Q: A lone histidine sits on a helix in the binding site of our target, a YybH family protein from Kordiimonas.

The target: MKAHILRLIMFTAMLFAGTTVMQTHASNDNQEEVVRGLMSSWLAAYNTKDIDALMSLYSDKIYYANNGNNLVRDTQTIRQNYSHQFDSGSKTTIDFAEELITVGEKLAHIAGKYRVNIPQADGSKQNAYGRVLLIFEKQDEQWKLIVDFDNTGRDAALGPFND

The starting minibinder: SEEIEELKKKLADLLENGFDPKSEEDMKKLLEILGDYFGIDEDRVDEVMEKLKEEGFEDMSKEELVQFIVDNMPSQNFIWMAEILFAALR

This is the structural model for those sequences.
């Protein structure tokens, strides 16, 4: 009777310990996949010109800094700028090549190079390039963009985009 | 919008007058039109023109020229500026 109860307790504890390790490891991999998914959602929203989907990623605590521009902390200004472009009939798309990702408990950042693809009337594409750092904060179990730093970088044109 | 139509009109007028992307004068006119539209100071436009001259912009490819301009003309909508430049420069 006591030996049977002890085996059950040890088995339960071993399952719990193994479950905890698997949950921690899977949770870390899941958090990286979640943050990469946010980057993919940003690209999808931009590439489909979905202003509401795009702006849903932004925190009201945003620190928005394009290369050489004044700091923007107002999500309505950011919305107006993207809306202005989208409403002009833009067909431009963005590709992103990840170079760095780090995910902590409350903060995550992703950085990399991007290529802007601008369709031309003759069916060709023209390109522009840059570099971006995105910082996300976990707010009420949701990751929100709190820093969007863009700077120019001609080295992005040297690779890794394959076309 | 009315601002977009005014921009298109100014660009069309520039292009109809025989725009030469290798001309310092014509390039300056293009940058001034963009500066007015994107709210960029005339002093910054002048600085970008001086940088273009130093780099030999007349020898740049269209992609190199557009990339240089957007790198040096700060705009919240640099991608949109690139779109406009590619349309204007053909």
């Amino acid at each position: 009777m006591k030996a049977h109860i002890l085996r059950l307790i040890m088995f339960t504890a071993m399952l719990f310990a193994g479950t905890t390790v698997m949950q921690t490891h899977a949770s870390n991999d899941n958090q990286e996949e979640v943050v990469r998914g946010l980057m993919s959602s940003w690209l999808a929203a931009y590439n489909t010109k979905d202003i509401d989907a795009l702006m849903s990623l932004y925190s009201d605590k945003i620190y928005y800094a394009n290369n050489g521009n004044n700091l923007v902390r107002d999500t309505q200004t950011i919305r107006q700028n993207y809306s202005h472009q989208f409403d002009s009939g833009s067909k431009t798309t963005i590709d992103f090549a990840e170079e760095l990702i780090t995910v902590g408990e409350k903060l995550a950042h992703i950085a990399g190079k991007y290529r802007v693809n601008i369709p031309q009337a003759d069916g060709s594409k023209q390109n522009a390039y840059g570099r971006v750092l995105l910082i996300f904060e976990k707010q009420d179990e949701q990751w929100k963009l709190i820093v969007d730093f863009d700077n120019t970088g001609r080295d992005a044109a040297l690779g890794p985009f394959n076309d | 919008s009315e601002e977009i139509e005014e921009l298109k009109k100014k660009l069309a007028d520039l292009l109809e007058n025989g725009f030469d992307p290798k001309s310092e004068e014509d390039m300056k006119k293009l940058l001034e039109i963009l500066g007015d539209y994107f709210g960029i100071d005339e002093d910054r436009v002048d600085e970008v023109m001086e940088k273009l001259k130093e780099e030999g912009f007349e020898d740049m490819s269209k992609e190199e020229l557009v990339q240089f301009i957007v790198d040096n003309m700060p705009s919240q909508n640099f991608i949109w500026m690139a779109e406009i430049l590619f349309a204007a420069l053909r």

How do they meet?

A: Binder helix 5 lies across the target's H84 helix and nearby strands, while helix 4 and the connecting loop add hydrogen bonds. All structures and binding effects here are computed, not measured.

Q: How would E63->D + F86->L change the binder's engagement?

A: It is predicted to weaken it. Binder E63 hydrogen-bonds to the backbone of target N127, and binder F86 packs against target I118, Q126 and N127. The smaller replacements may fall short, and no reliable pose emerges.

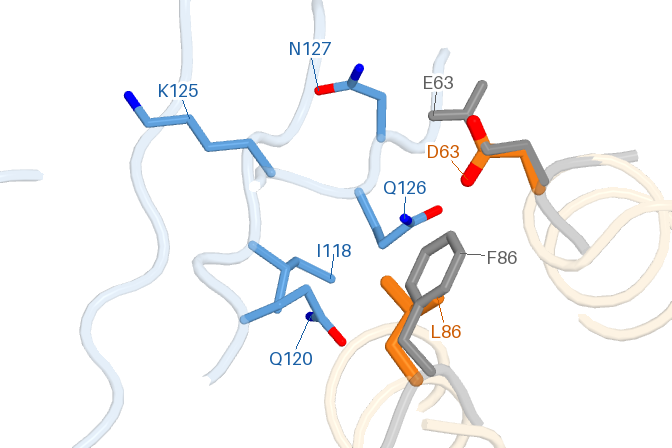
E63->D + F86->L near target I118, Q126 and N127, with old side chains gray, new ones orange and target residues blue. Here and below, any dashes link polar atoms that lie close in one sampled model; the description keeps to bonds found in a majority of the models.

Q: Would K62->T + E63->H hurt the binder's grip?

A: Yes, predicted binding weakens. Binder K62 only grazes target Q126, so losing the glutamate's bond to target N127 seems likelier to matter, but the complex is too uncertain to tell.

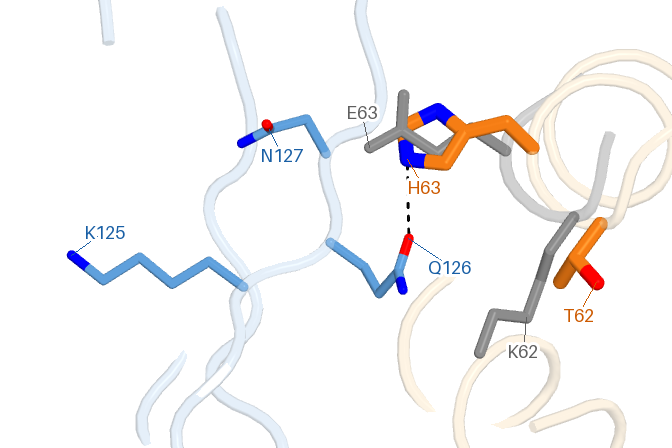
K62->T + E63->H beside target K125, Q126 and N127.

Q: Up, down or flat for R44->Q + W80->D + F86->L?

A: Down, as modelled, with no dependable pose. Binder R44 has no lasting contact, but W80 covers target H84, Q85 and S88. Aspartate trades that broad ring for a charge that is costly to bury, while leucine again removes the ring at binder 86.

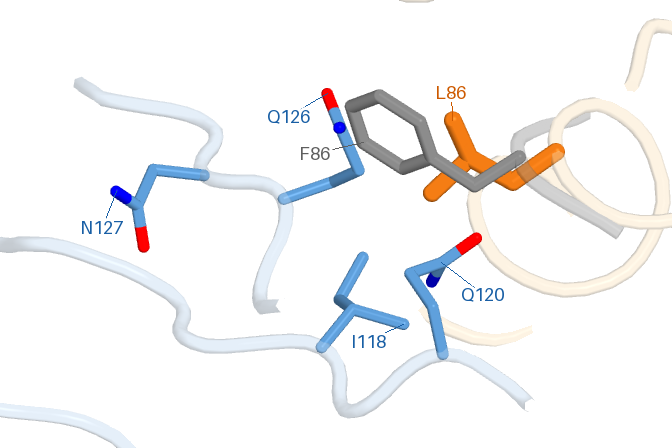
F86->L near target I118, Q126 and N127.

Q: Is the binder improved by Q67->E + W80->F?

A: It appears not; predicted binding barely changes, so the start remains the working design. Binder 67 swaps its hydrogen bond and packing with target Y129 for a salt bridge to target R154. Binder F80 keeps target Q85 and S88 but loses H84, suggesting a smaller ring can serve.

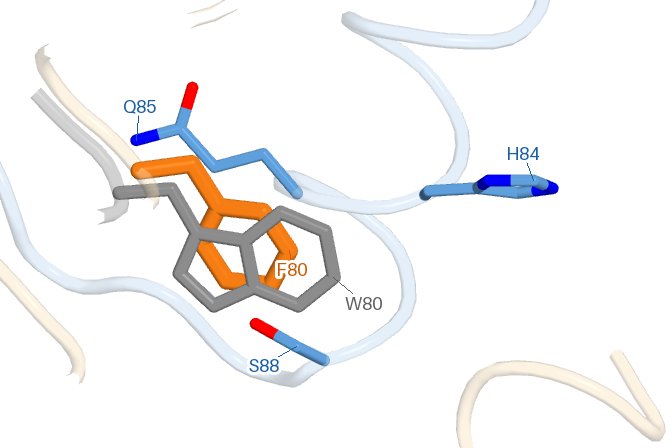
W80->F against target H84, Q85 and S88.

Q: What verdict would you give W80->L + A82->I + E83->V?

A: Unfavourable; predicted binding falls, and the placement is uncertain. Binder 80 loses its ring, and isoleucine adds bulk where A82 skims target I118 and A128. Valine cannot make binder E83's hydrogen bonds to target Q85, S90 and T92, a plausible cause.

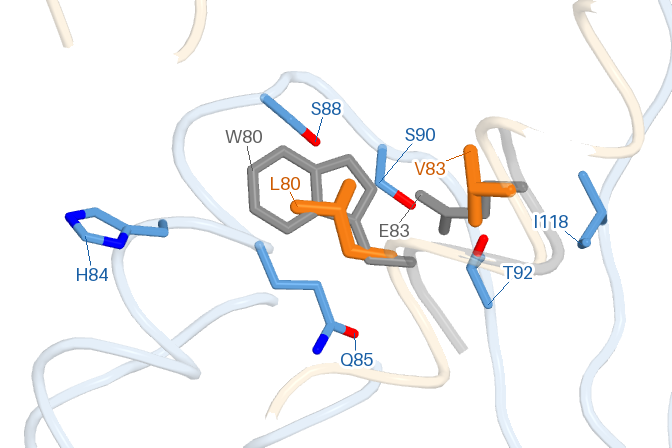
W80->L + E83->V near target H84, Q85, S90 and T92.

Q: What happens to binding with F78->W + F86->Y?

A: It is predicted to rise sharply, and this becomes the working design. Binder F78, on helix 5, rests on target Y114. Tryptophan spreads across target N67, V116, A128, Y129, G130 and T152, and hydrogen-bonds to D150. Binder Y86 keeps the old packing and adds a bond to target N127's backbone. Rings with polar groups seem to suit this mixed surface, though neither substitution is isolated.

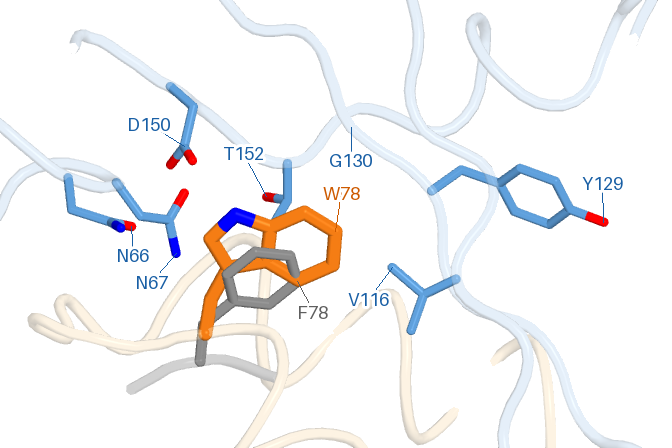
F78->W among target N67, V116, Y129, D150 and T152.

Q: How would Q67->R + I79->V + E83->D change engagement?

A: It weakens greatly in the prediction, leaving no credible pose. Binder Q67 touches target Y129 and R154, which could repel arginine. Valine trims binder I79's packing on target I94 and V116, and aspartate may be too short for binder E83's hydrogen bonds.

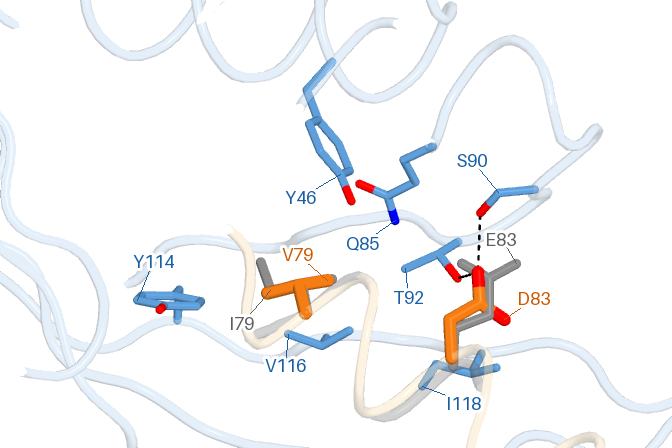
I79->V + E83->D near target Q85, S90, T92 and V116.

Q: Would S75->E + Q76->V + I79->V hurt the grip?

A: Yes, severely, by prediction, and the pose is unresolved. In the binder's loop, S75 makes only light contact, while Q76 makes backbone hydrogen bonds with target Y64 and N66. Branched valine might distort that loop, and binder 79 again loses hydrophobic bulk.

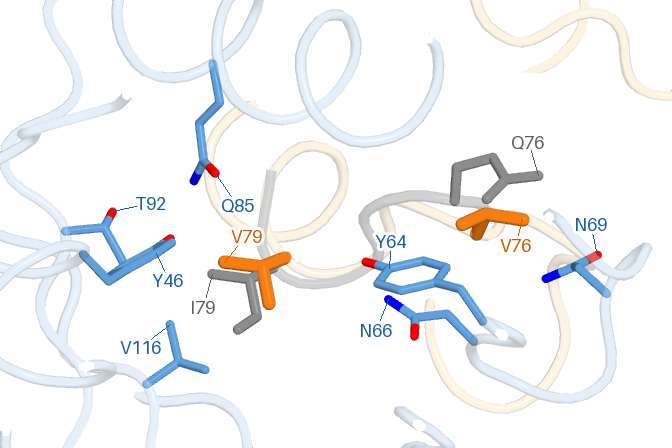
Q76->V + I79->V near target Y64, N66, N69 and V116.

Q: Up, down or flat for V70->L + S75->L + Q76->M?

A: Far down, as computed. Binder L70 stays against target T152, L75 makes a backbone bond to target N67, and M76 packs on target Y64, V72, T77, I78 and N81. Its backbone bond to Y64 disappears, but these contacts hardly explain so large a drop.

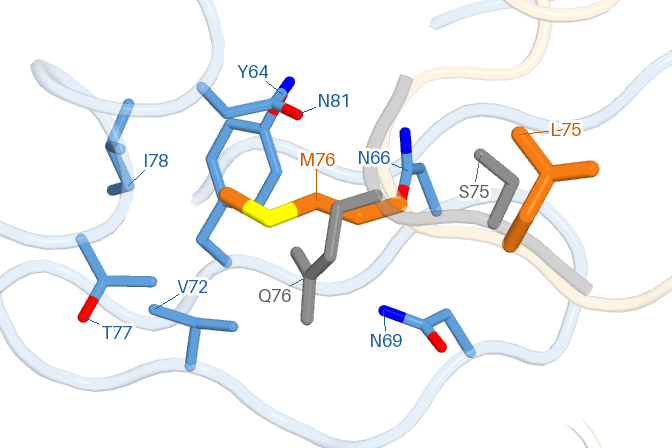
S75->L + Q76->M near target Y64, N69, V72 and N81.

Q: Is the binder improved by E63->D + E83->Q + Y86->M?

A: It appears not; predicted binding is much worse, with no trustworthy pose. Binder E63 only brushes the target here. Glutamine keeps binder E83's length but loses the charge that may strengthen its hydrogen bonds. Methionine gives up binder Y86's ring and its bond to target N127.

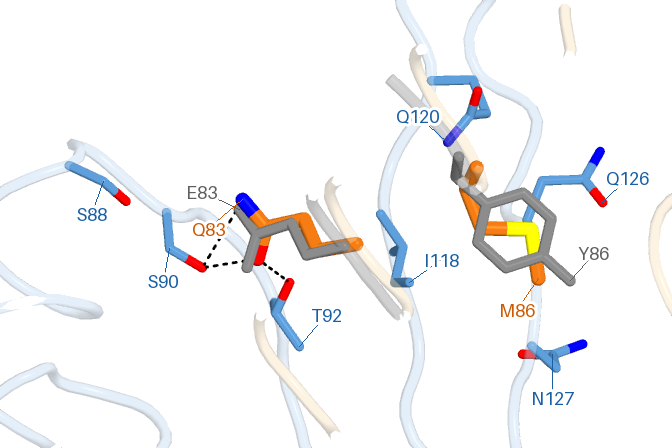
E83->Q + Y86->M near target S90, T92, I118 and N127.

Q: What is your verdict on E64->Q + M73->Q + N77->Q?

A: Strongly unfavourable in the prediction, with no settled pose. Binder E64 has a backbone bond with target R154, M73 grazes target N67, and N77 hydrogen-bonds to target Q85. Lengthening that loop asparagine or losing methionine's internal packing might disturb the binder, but the cause is unclear.

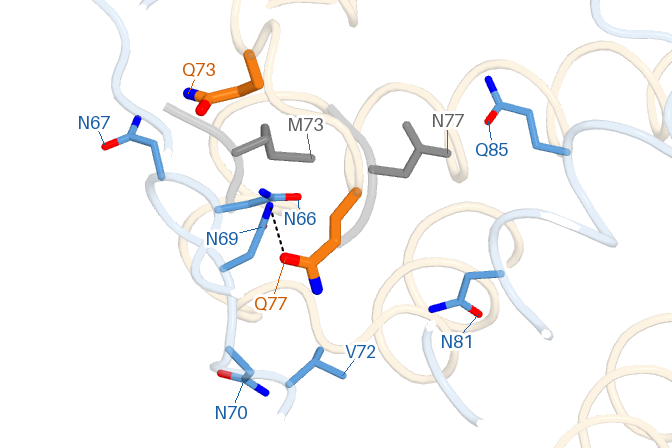
M73->Q + N77->Q near target N67, N81 and Q85.

Q: What happens with Y37->F + W80->F + A82->M?

A: Predicted binding goes up, and all three enter the working design. Binder 37, on helix 2, goes from skimming target H84 to packing against it, and binder F80 adds H84 to its contacts with target Q85 and S88. Binder M82 reaches target I118 and A128, which alanine scarcely meets. Closer nonpolar packing may explain the shared gain.

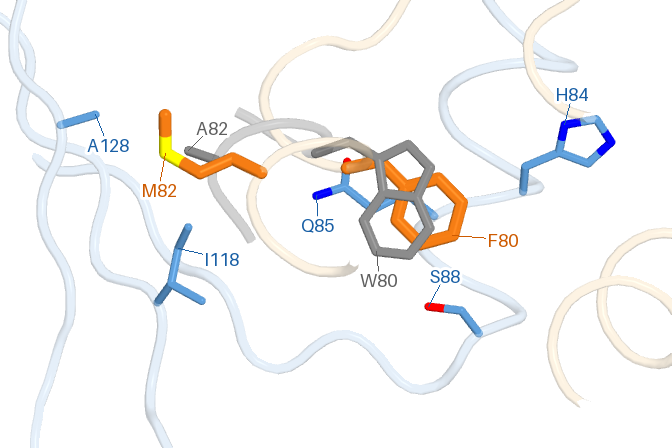
W80->F + A82->M against target H84, Q85, S88, I118 and A128.

Q: How would I4->V + K8->F change engagement?

A: It stays about the same in the model, so neither is kept. On binder helix 1, position 4 still touches target H84 and S88, and position 8 still touches S88. This patch seems tolerant.

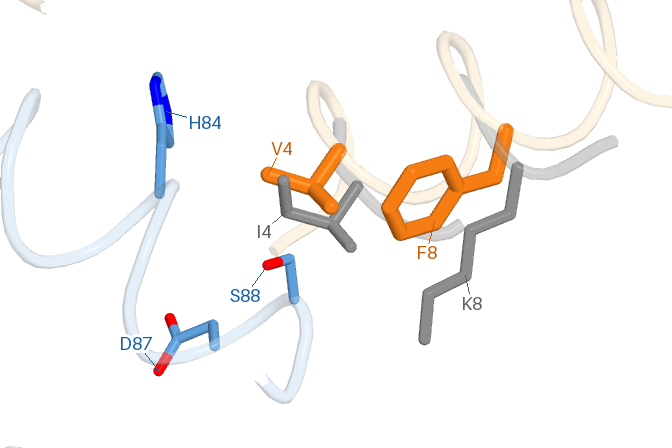
I4->V + K8->F beside target H84, D87 and S88.

Q: Would E5->K + K62->R + P74->Q hurt the grip?

A: No, they are predicted to improve it, and they join the working design. Binder 5 has no stable contact either way, and loop position 74 stays peripheral. Where binder K62 grazes target Q126, arginine's longer reach finds a hydrogen bond to target Q120. That may help, though the credit cannot be divided.

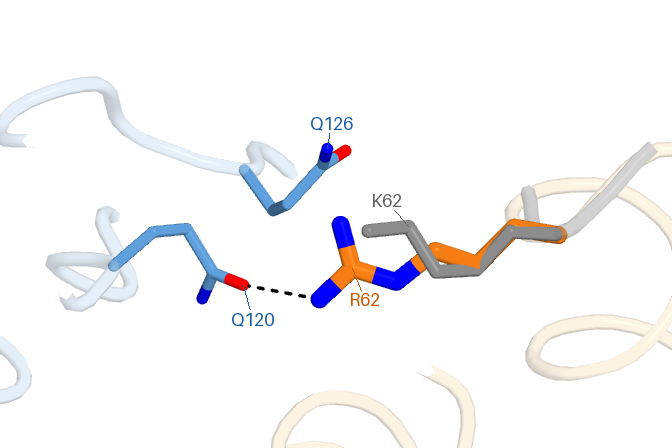
K62->R near target Q120 and Q126.

Q: Up, down or flat for F37->P + E63->K + W78->Y?

A: Steeply down, the prediction says. Binder P37 largely loses target H84 and may disrupt its own helix. Binder K63 loses glutamate's hydrogen bond and packing with target Q126. Binder Y78 hydrogen-bonds to target Y114 and D150, but gives up tryptophan's packing on Y114 and A128.

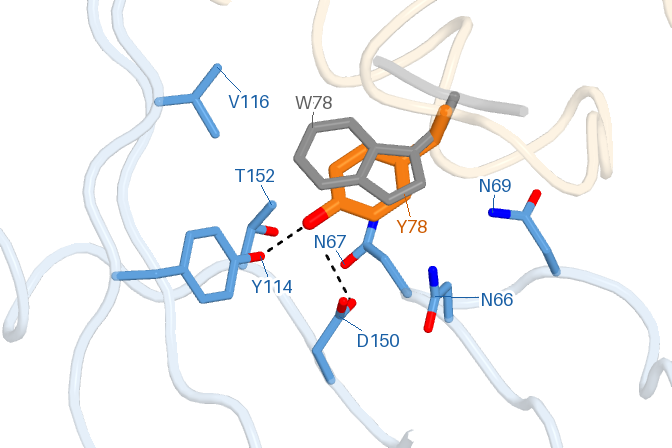
W78->Y among target N66, N67, Y114 and D150.

Q: Which design comes out best?

A: The one carrying E5->K + Y37->F + K62->R + P74->Q + F78->W + W80->F + A82->M + F86->Y. It is predicted to bind far better than the start, with a confidently modelled interface.

Its sequence: SEEIKELKKKLADLLENGFDPKSEEDMKKLLEILGDFFGIDEDRVDEVMEKLKEEGFEDMSREELVQFIVDNMQSQNWIFMMEILYAALR

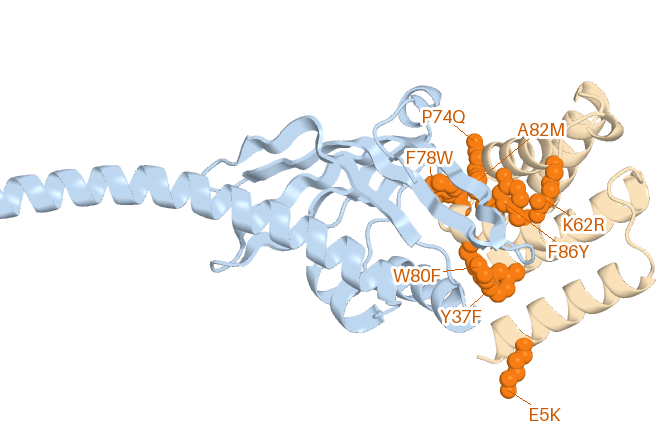
The final complex, target pale blue and binder pale orange, with side chains that differ from the start as orange spheres.

Q: What does this target want from a binder?

A: The predictions favor an interface centred on helix 5. That means tryptophan at binder 78 against target N66, N67, Y114 and A128, isoleucine at 79 on target V116, and methionine at 82 on target I118 and A128. Phenylalanines at binder 37 and 80 cover target H84, and tyrosine at 86 meets target I118 and Q126.

On the polar side, they favor glutamate at binder 83 for target Q85, S90 and T92, arginine at 62 for target Q120, and glutamate at 63 for target Q126. Binder loop residues S75, Q76 and N77 add hydrogen bonds to target N69, N66 and N81.

They argue against removing the rings at binder 80 or 86, shortening I79, or replacing E63, E83 or those loop residues. Every design changing these in such ways loses predicted binding, though always with several substitutions at once.